The surface that the binder covers is mostly helical, with exposed hydrophobic side chains set among charged ones, and with a strand and loops at its edges. It belongs to the large ribosomal subunit protein eL8 of Archaeoglobus fulgidus, and the binder is a nanobody (VHH).

Target sequence: MYVRFEVPEDMQNEALSLLEKVRESGKVKKGTNETTKAVERGLAKLVYIAEDVDPPEIVAHLPLLCEEKNVPYIYVKSKNDLGRAVGIEVPCASAAIINEGELRKELGSLVEKIKGLQK

Starting nanobody: QVQLVESGGGLVQAGGSLRLSCAASGSVSSIDFMGWYRQAPGKQRELVAAITSDGIYIYGDFVKGRFTISRGNAKNTVYLQMNSLSVEDTAVYYCAALKLIGIAKANYYWGQGTQVTVSS

A model of the two together, with the target as the first chain:
């Protein structure tokens, strides 16, 4: 329903690894409340959305909001994996990179790959 | 906590217009998102339009400029102006409000739904 494009598994793993690293040197928002606010306020640089959110209405607005605000977003298969990547012991339905820290080049590269999926 | 009352549905001919209304009451001060979903028989519920608390408007792809969401003066009321209706727009339309709670949780509140039926 809210999944608008397919993401190859290796790209999902790259994205999750980047999120873990950014958490250490940069700034990440975790959870749908903080992610939504970050997109609305123009602070989000990349949004992660889990594909297995139930009910899906929890995240259904995010793809459309990201497109309205011209914010890149990527899907990952599992909210459990996303939770682990952001360092919490519960599932995480969505998250956002706010500041990439030392990983600007890696983030830029990933964003360009994501743009290629949406053609 | 949040109660939603919809009105304005009904039967309309293809090409026609309807205006849906939704009023929220109760614990309304922390609503982060308010808007409309629809569900046709045998299909999943889908987002039609919404307004975020920061005033960002979003629309489902199928809207294609035909529908306009707006907010009333009190901000606890949203409207959906539906123009150029087709048979494919026939569905139950639900008003929805979202409260984002903490890091990983949200509550959705739903109205009872209002039927929109478009005859050819």
């Amino acid at each position: 329903m809210y999944v608008r494009f397919e993401v190859p598994e290796d790209m999902q793993n790259e994205a999750l690894s980047l999120l873990e690293k950014v958490r250490e040197s940069g700034k990440v928002k975790k959870g749908t409340n903080e992610t939504t606010k970050a997109v609305e306020r123009g602070l989000a640089k990349l949004v992660y959305i889990a594909e297995d959110v139930d009910p899906p209405e929890i995240v259904a607005h995010l793809p459309l909001l990201c497109e309205e605000k011209n914010v890149p977003y990527i899907y990952v298969k599992s909210k459990n994996d996303l939770g682990r990547a952001v360092g919490i012991e519960v599932p995480c339905a969505s998250a956002a990179i706010i500041n990439e820290g030392e990983l600007r080049k890696e983030l830029g590269s990933l964003v360009e790959k994501i743009k290629g999926l949406q053609k | 906590q949040v109660q939603l009352v919809e009105s304005g549905g009904g039967l309309v001919q293809a090409g026609g217009s309807l205006r849906l209304s939704c009023a929220a009451s109760g614990s309304v001060s922390s609503i982060d998102f308010m808007g409309w979903y629809r569900q046709a028989p045998g299909k999943q519920r889908e987002l039609v339009a919404a307004i975020t608390s920061d005033g960002i408007y979003i629309y489902g792809d199928f809207v294609k400029g035909r529908f306009t969401i707006s907010r009333g003066n009190a901000k606890n009321t949203v409207y959906l102006q539906m123009n150029s209706l087709s048979v494919e727009d026939t569905a139950v339309y639900y008003c929805a409000a979202l409260k984002l709670i903490g890091i990983a949780k949200a509550n959705y509140y739903w109205g009872q739904g209002t039927q929109v039926t478009v005859s050819s």

All structures and binding effects are predictions from modeled interfaces, not measurements. Residues are numbered sequentially along each chain, without an antibody numbering scheme. Each mutant is made from, and compared with, the working design, the best one so far. Initially this is the starting nanobody, which cannot be placed reliably on the target.

## Mutant 1: D54->L

The D54->L variant, altered in CDR2, is predicted to bind more strongly, and it becomes the working design. The nanobody now takes up a defined position, with L54 resting against target E40. An aspartate here would bring two negative charges together, so relief of repulsion is a plausible cause.

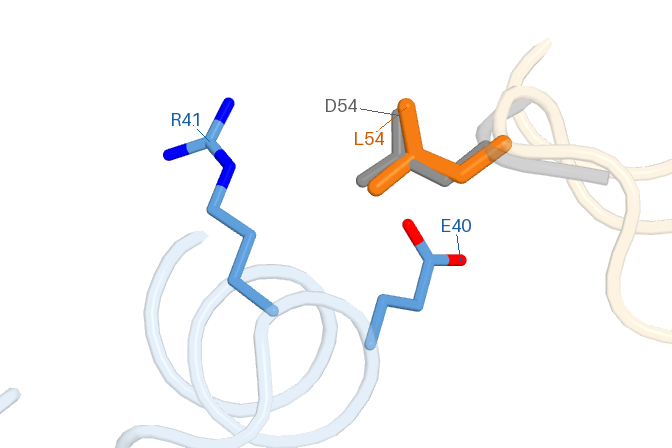
D54->L beside target E40 and R41, with the old side chain gray, the new one orange and target residues blue. In every panel, a dashed line is a polar contact in that particular model; only those that persist from model to model count as bonds in the text.

## Mutant 2: L100->T

Following L100->T in CDR3, the target is expected to be bound less well than by the working design, so leucine stays. L100 lies against target T32, N33 and T36, whereas the threonine mutant has no dependable binding position. The shorter, more polar side chain probably cannot cover this patch.

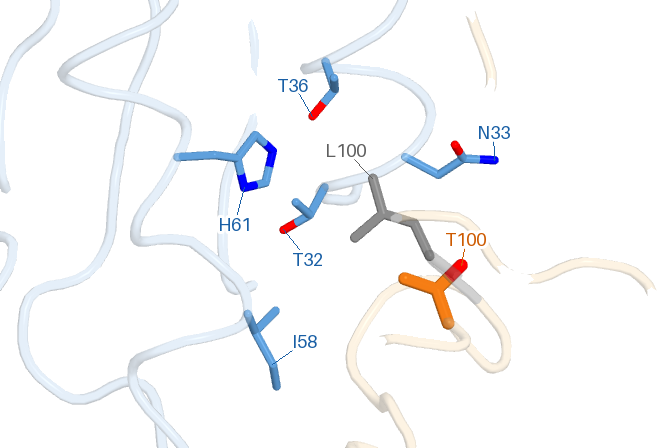
L100->T with target T32, N33, T36, I58 and H61.

## Mutant 3: I103->G

The mutation modeled here is I103->G in CDR3, and it probably impairs binding, so it is set aside. I103 contacts target K30, G31, I88 and C92 and shares a backbone hydrogen bond with T32. Glycine only grazes this region. New polar contacts elsewhere, including a salt bridge from binder D32 to target K37, seem not to repay the lost packing.

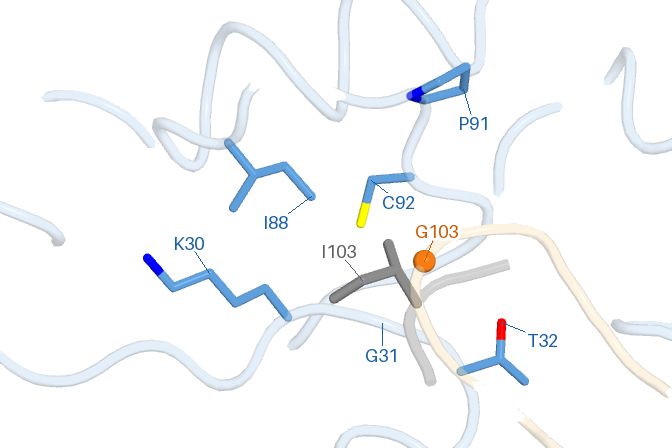
I103->G among target K30, G31, T32, I88, P91 and C92.

## Mutant 4: L54->K

L54->K leaves the predicted interaction with the target about the same, and leucine is retained. Both side chains lie against target E40. Lysine could complement that acid, but it also comes near the positive charge of target R41, and the two effects may cancel.

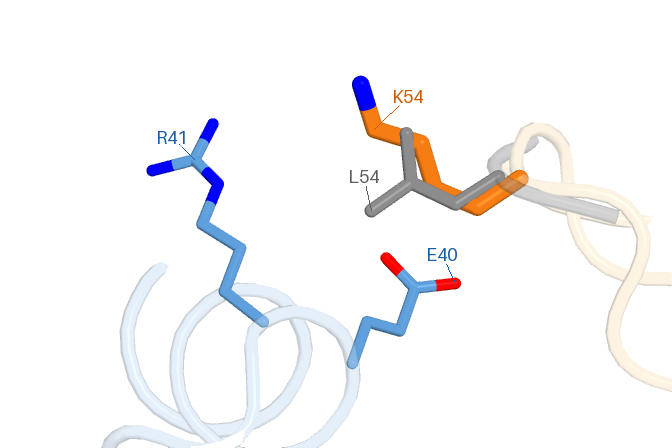
L54->K next to target E40 and R41.

## Mutant 5: I58->N

The I58->N variant, altered in CDR2, is predicted to bind far less strongly and is dropped. Binder I58 sits on a helical patch formed by target H61, L64 and L65, and with asparagine the nanobody no longer docks convincingly. A polar amide is presumably a poor partner for the two leucines.

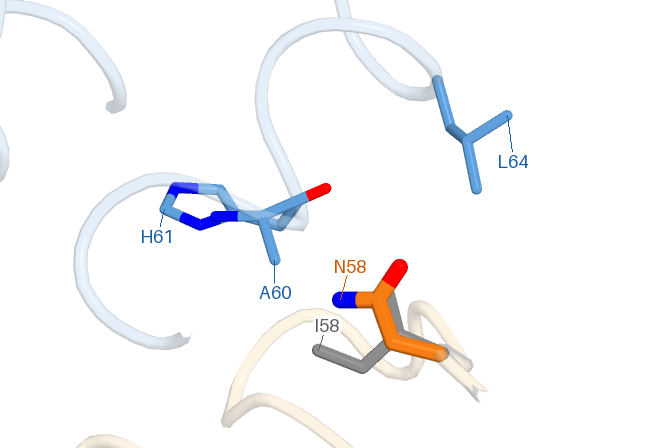
I58->N near target A60, H61 and L64, with the old binder laid onto the new pose.

## Mutant 6: F33->L

Following F33->L in CDR1, the target is expected to be bound better, and the mutation is carried forward. Both residues contact target H61. Elsewhere, binder I56 reaches target K69, and the backbone of binder L100 gains a hydrogen bond to target N33. The smaller side chain may let the neighboring loops settle more closely.

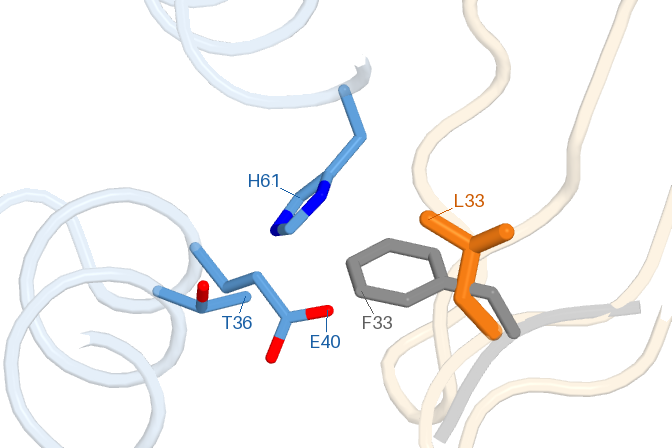
F33->L with target T36, E40 and H61.

## Mutant 7: I103->V

Modeled in this case is I103->V, which appears to enhance binding slightly and joins the working design. I103 by now only brushes the target, while valine nestles against target G31, I88 and C92 and forms a backbone hydrogen bond with A93. Binder G102 adds backbone hydrogen bonds to target T32 and N33. Valine may fit more easily while keeping the nonpolar surface that glycine lacks.

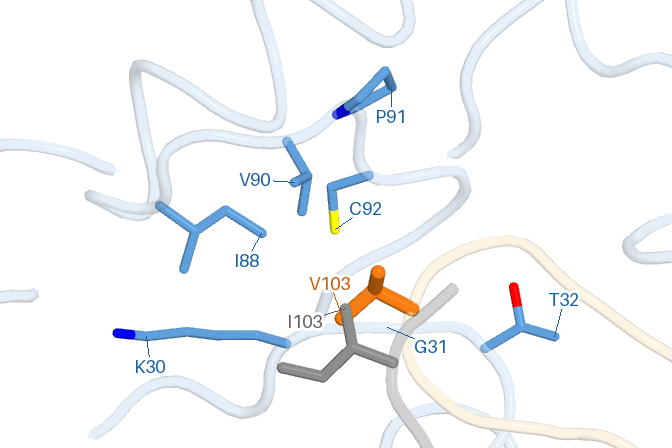
I103->V among target K30, G31, T32, I88, V90, P91 and C92.

## Mutant 8: L54->Y

L54->Y makes little difference to the computed interaction and is not kept. Leucine contacts target E40, and tyrosine extends to R41 as well, but binder G102 loses its backbone hydrogen bonds. With leucine, lysine and tyrosine faring alike, the earlier gain here probably owes most to removing aspartate.

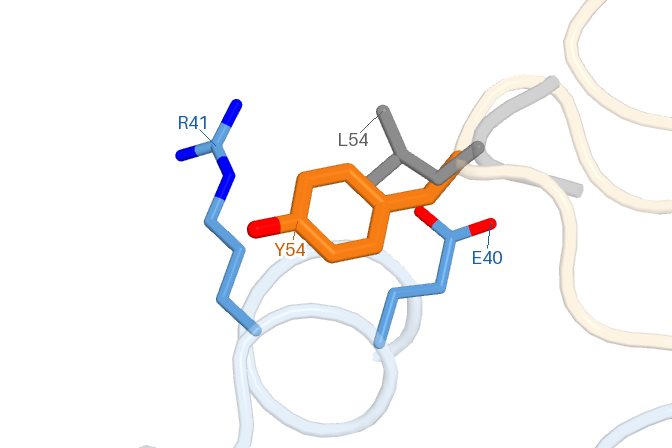
L54->Y beside target E40 and R41.

## Mutant 9: Y108->N

The Y108->N variant, altered in CDR3, is predicted to bind more strongly and becomes the working design. Tyrosine lies over target P55, E57 and I58 and hydrogen bonds to the backbone of the last, while asparagine hardly reaches them. However, salt bridges form from binder D32 to target K37 and from binder R45 to target E57. The bulky ring may have hindered a better overall fit.

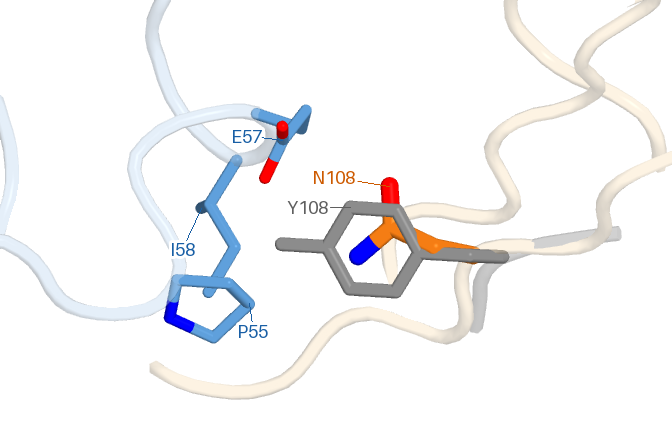
Y108->N with target P55, E57 and I58.

## Mutant 10: L100->H

Following L100->H, the target is expected to be bound far worse than by the working design, which stands. Histidine keeps leucine's contacts with target T32 and N33 and hydrogen bonds to the backbone of target I58, but loses target T36. The salt bridges from binder D32 and R45 also disappear. A flat, polar ring seems ill suited to this site, even with a hydrogen bond.

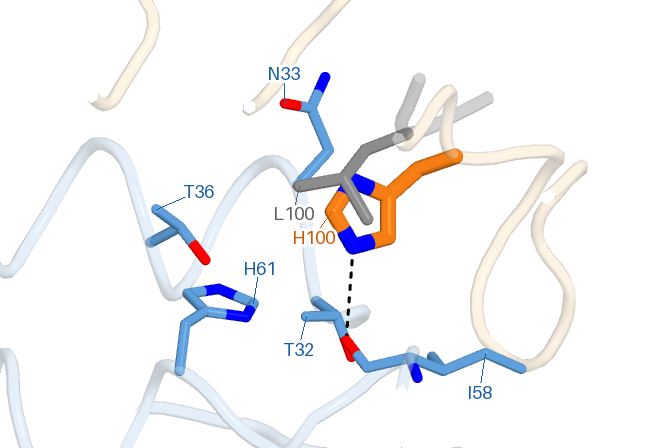
L100->H among target T32, N33, T36, I58 and H61.

## Mutant 11: S53->T

Here the modeled mutation is S53->T in CDR2, and it appears to leave binding unaffected, so serine remains. Either residue only skims target E40, which suggests that the added methyl group has little to press against. Contacts elsewhere shift without net benefit.

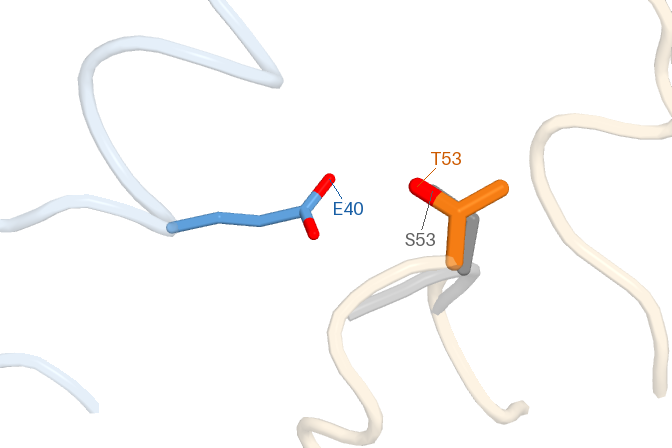
S53->T near target E40.

## Mutant 12: N108->H

N108->H weakens the predicted interaction and is discarded. Histidine presses on target P55 and E57 more than asparagine does, but the salt bridges from binder D32 and R45 are lost. They are also absent with tyrosine, supporting the inference that a ring here gains local contact at a cost elsewhere.

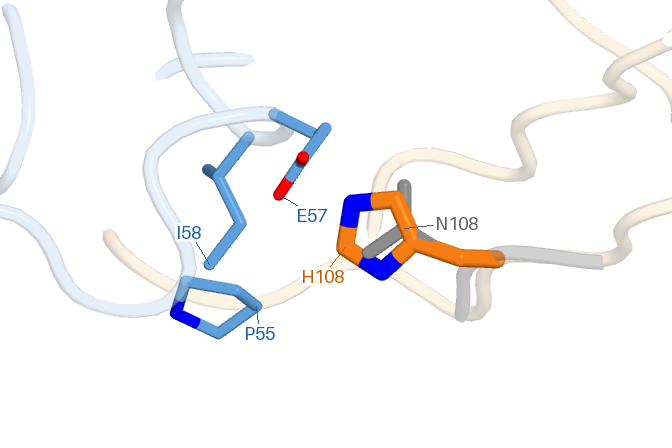
N108->H beside target P55, E57 and I58.

## Mutant 13: S53->Y

The S53->Y variant is predicted to bind about as strongly as the working design and is not adopted. Unlike serine, tyrosine leans on target K37, and its backbone hydrogen bonds to target E40. These gains may be offset as binder I56 leaves target K69 and binder L100 leaves target T36.

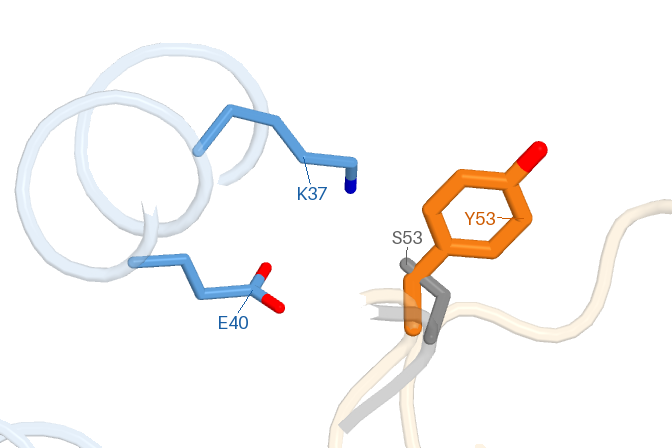
S53->Y with target K37 and E40.

## Mutant 14: L100->T

Following L100->T, now made in the current working design, the target is expected to be bound far worse, and leucine is kept. Threonine touches and hydrogen bonds to target N33 but gives up target T32 and T36, and the salt bridges from binder D32 and R45 break. As with histidine, a polar contact seems unable to replace leucine's packing.

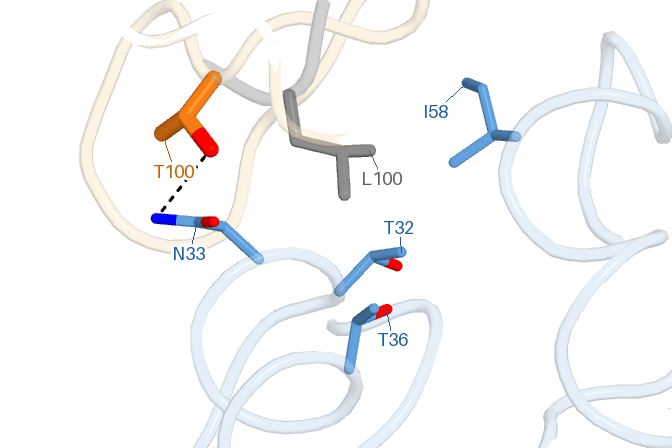
L100->T near target T32, N33, T36 and I58.

## Mutant 15: N108->M

The mutation modeled is N108->M, which appears to enhance binding slightly and is retained. Where asparagine makes only glancing contact, methionine rests against target E57, with no contacts gained or lost elsewhere. Its flexible chain may reach the surface without the crowding inferred for tyrosine and histidine.

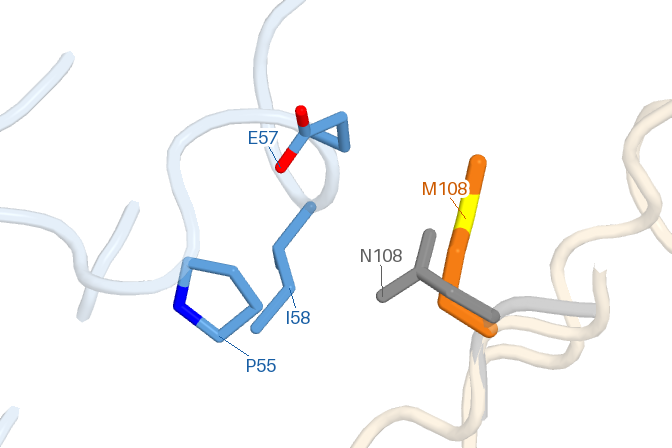
N108->M with target P55, E57 and I58.

## The final design and what the target favors

The best design overall carries F33->L/D54->L/I103->V/Y108->M. It is predicted to bind far better than the starting nanobody, through a confidently modeled interface.

Final sequence: QVQLVESGGGLVQAGGSLRLSCAASGSVSSIDLMGWYRQAPGKQRELVAAITSLGIYIYGDFVKGRFTISRGNAKNTVYLQMNSLSVEDTAVYYCAALKLIGVAKANMYWGQGTQVTVSS

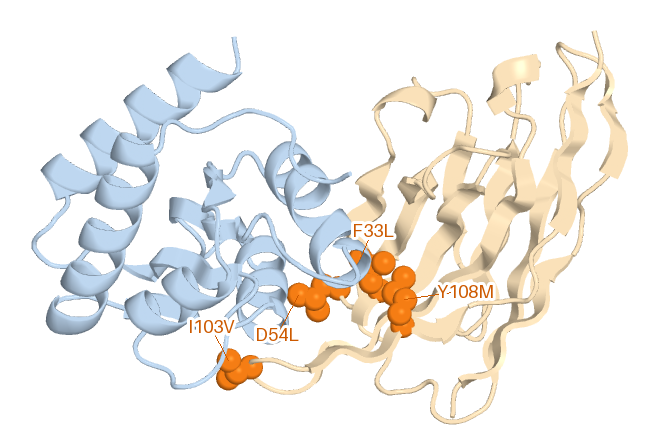
The whole final complex, with the target pale blue, the binder pale orange and the side chains that differ from the start as orange spheres.

Above all, the predictions favor aliphatic side chains at two binder positions: isoleucine at 58, on target H61, L64 and L65, and leucine at 100, on target T32 and N33. Every polar replacement tried at either is costly. Nearby, binder position 33 does better with leucine than phenylalanine against target H61.

Around this core, binder D32 and D61 form salt bridges with target K37 and R4, respectively, and binder T52 hydrogen bonds to target E40. Binder Y37, L47, I56 and W110 add packing. None of these positions is tested by mutation.

Facing target E40, binder position 54 accepts leucine, lysine or tyrosine, and its neighbor 53 is similarly tolerant. Binder position 103 slightly prefers valine to isoleucine, although it is not among the final model's main contacts. Against target E57, binder position 108 does best with flexible methionine, closely followed by asparagine. The predictions argue against aspartate at 54, polar residues at 58 and 100, aromatic rings at 108 and, less certainly, glycine at 103.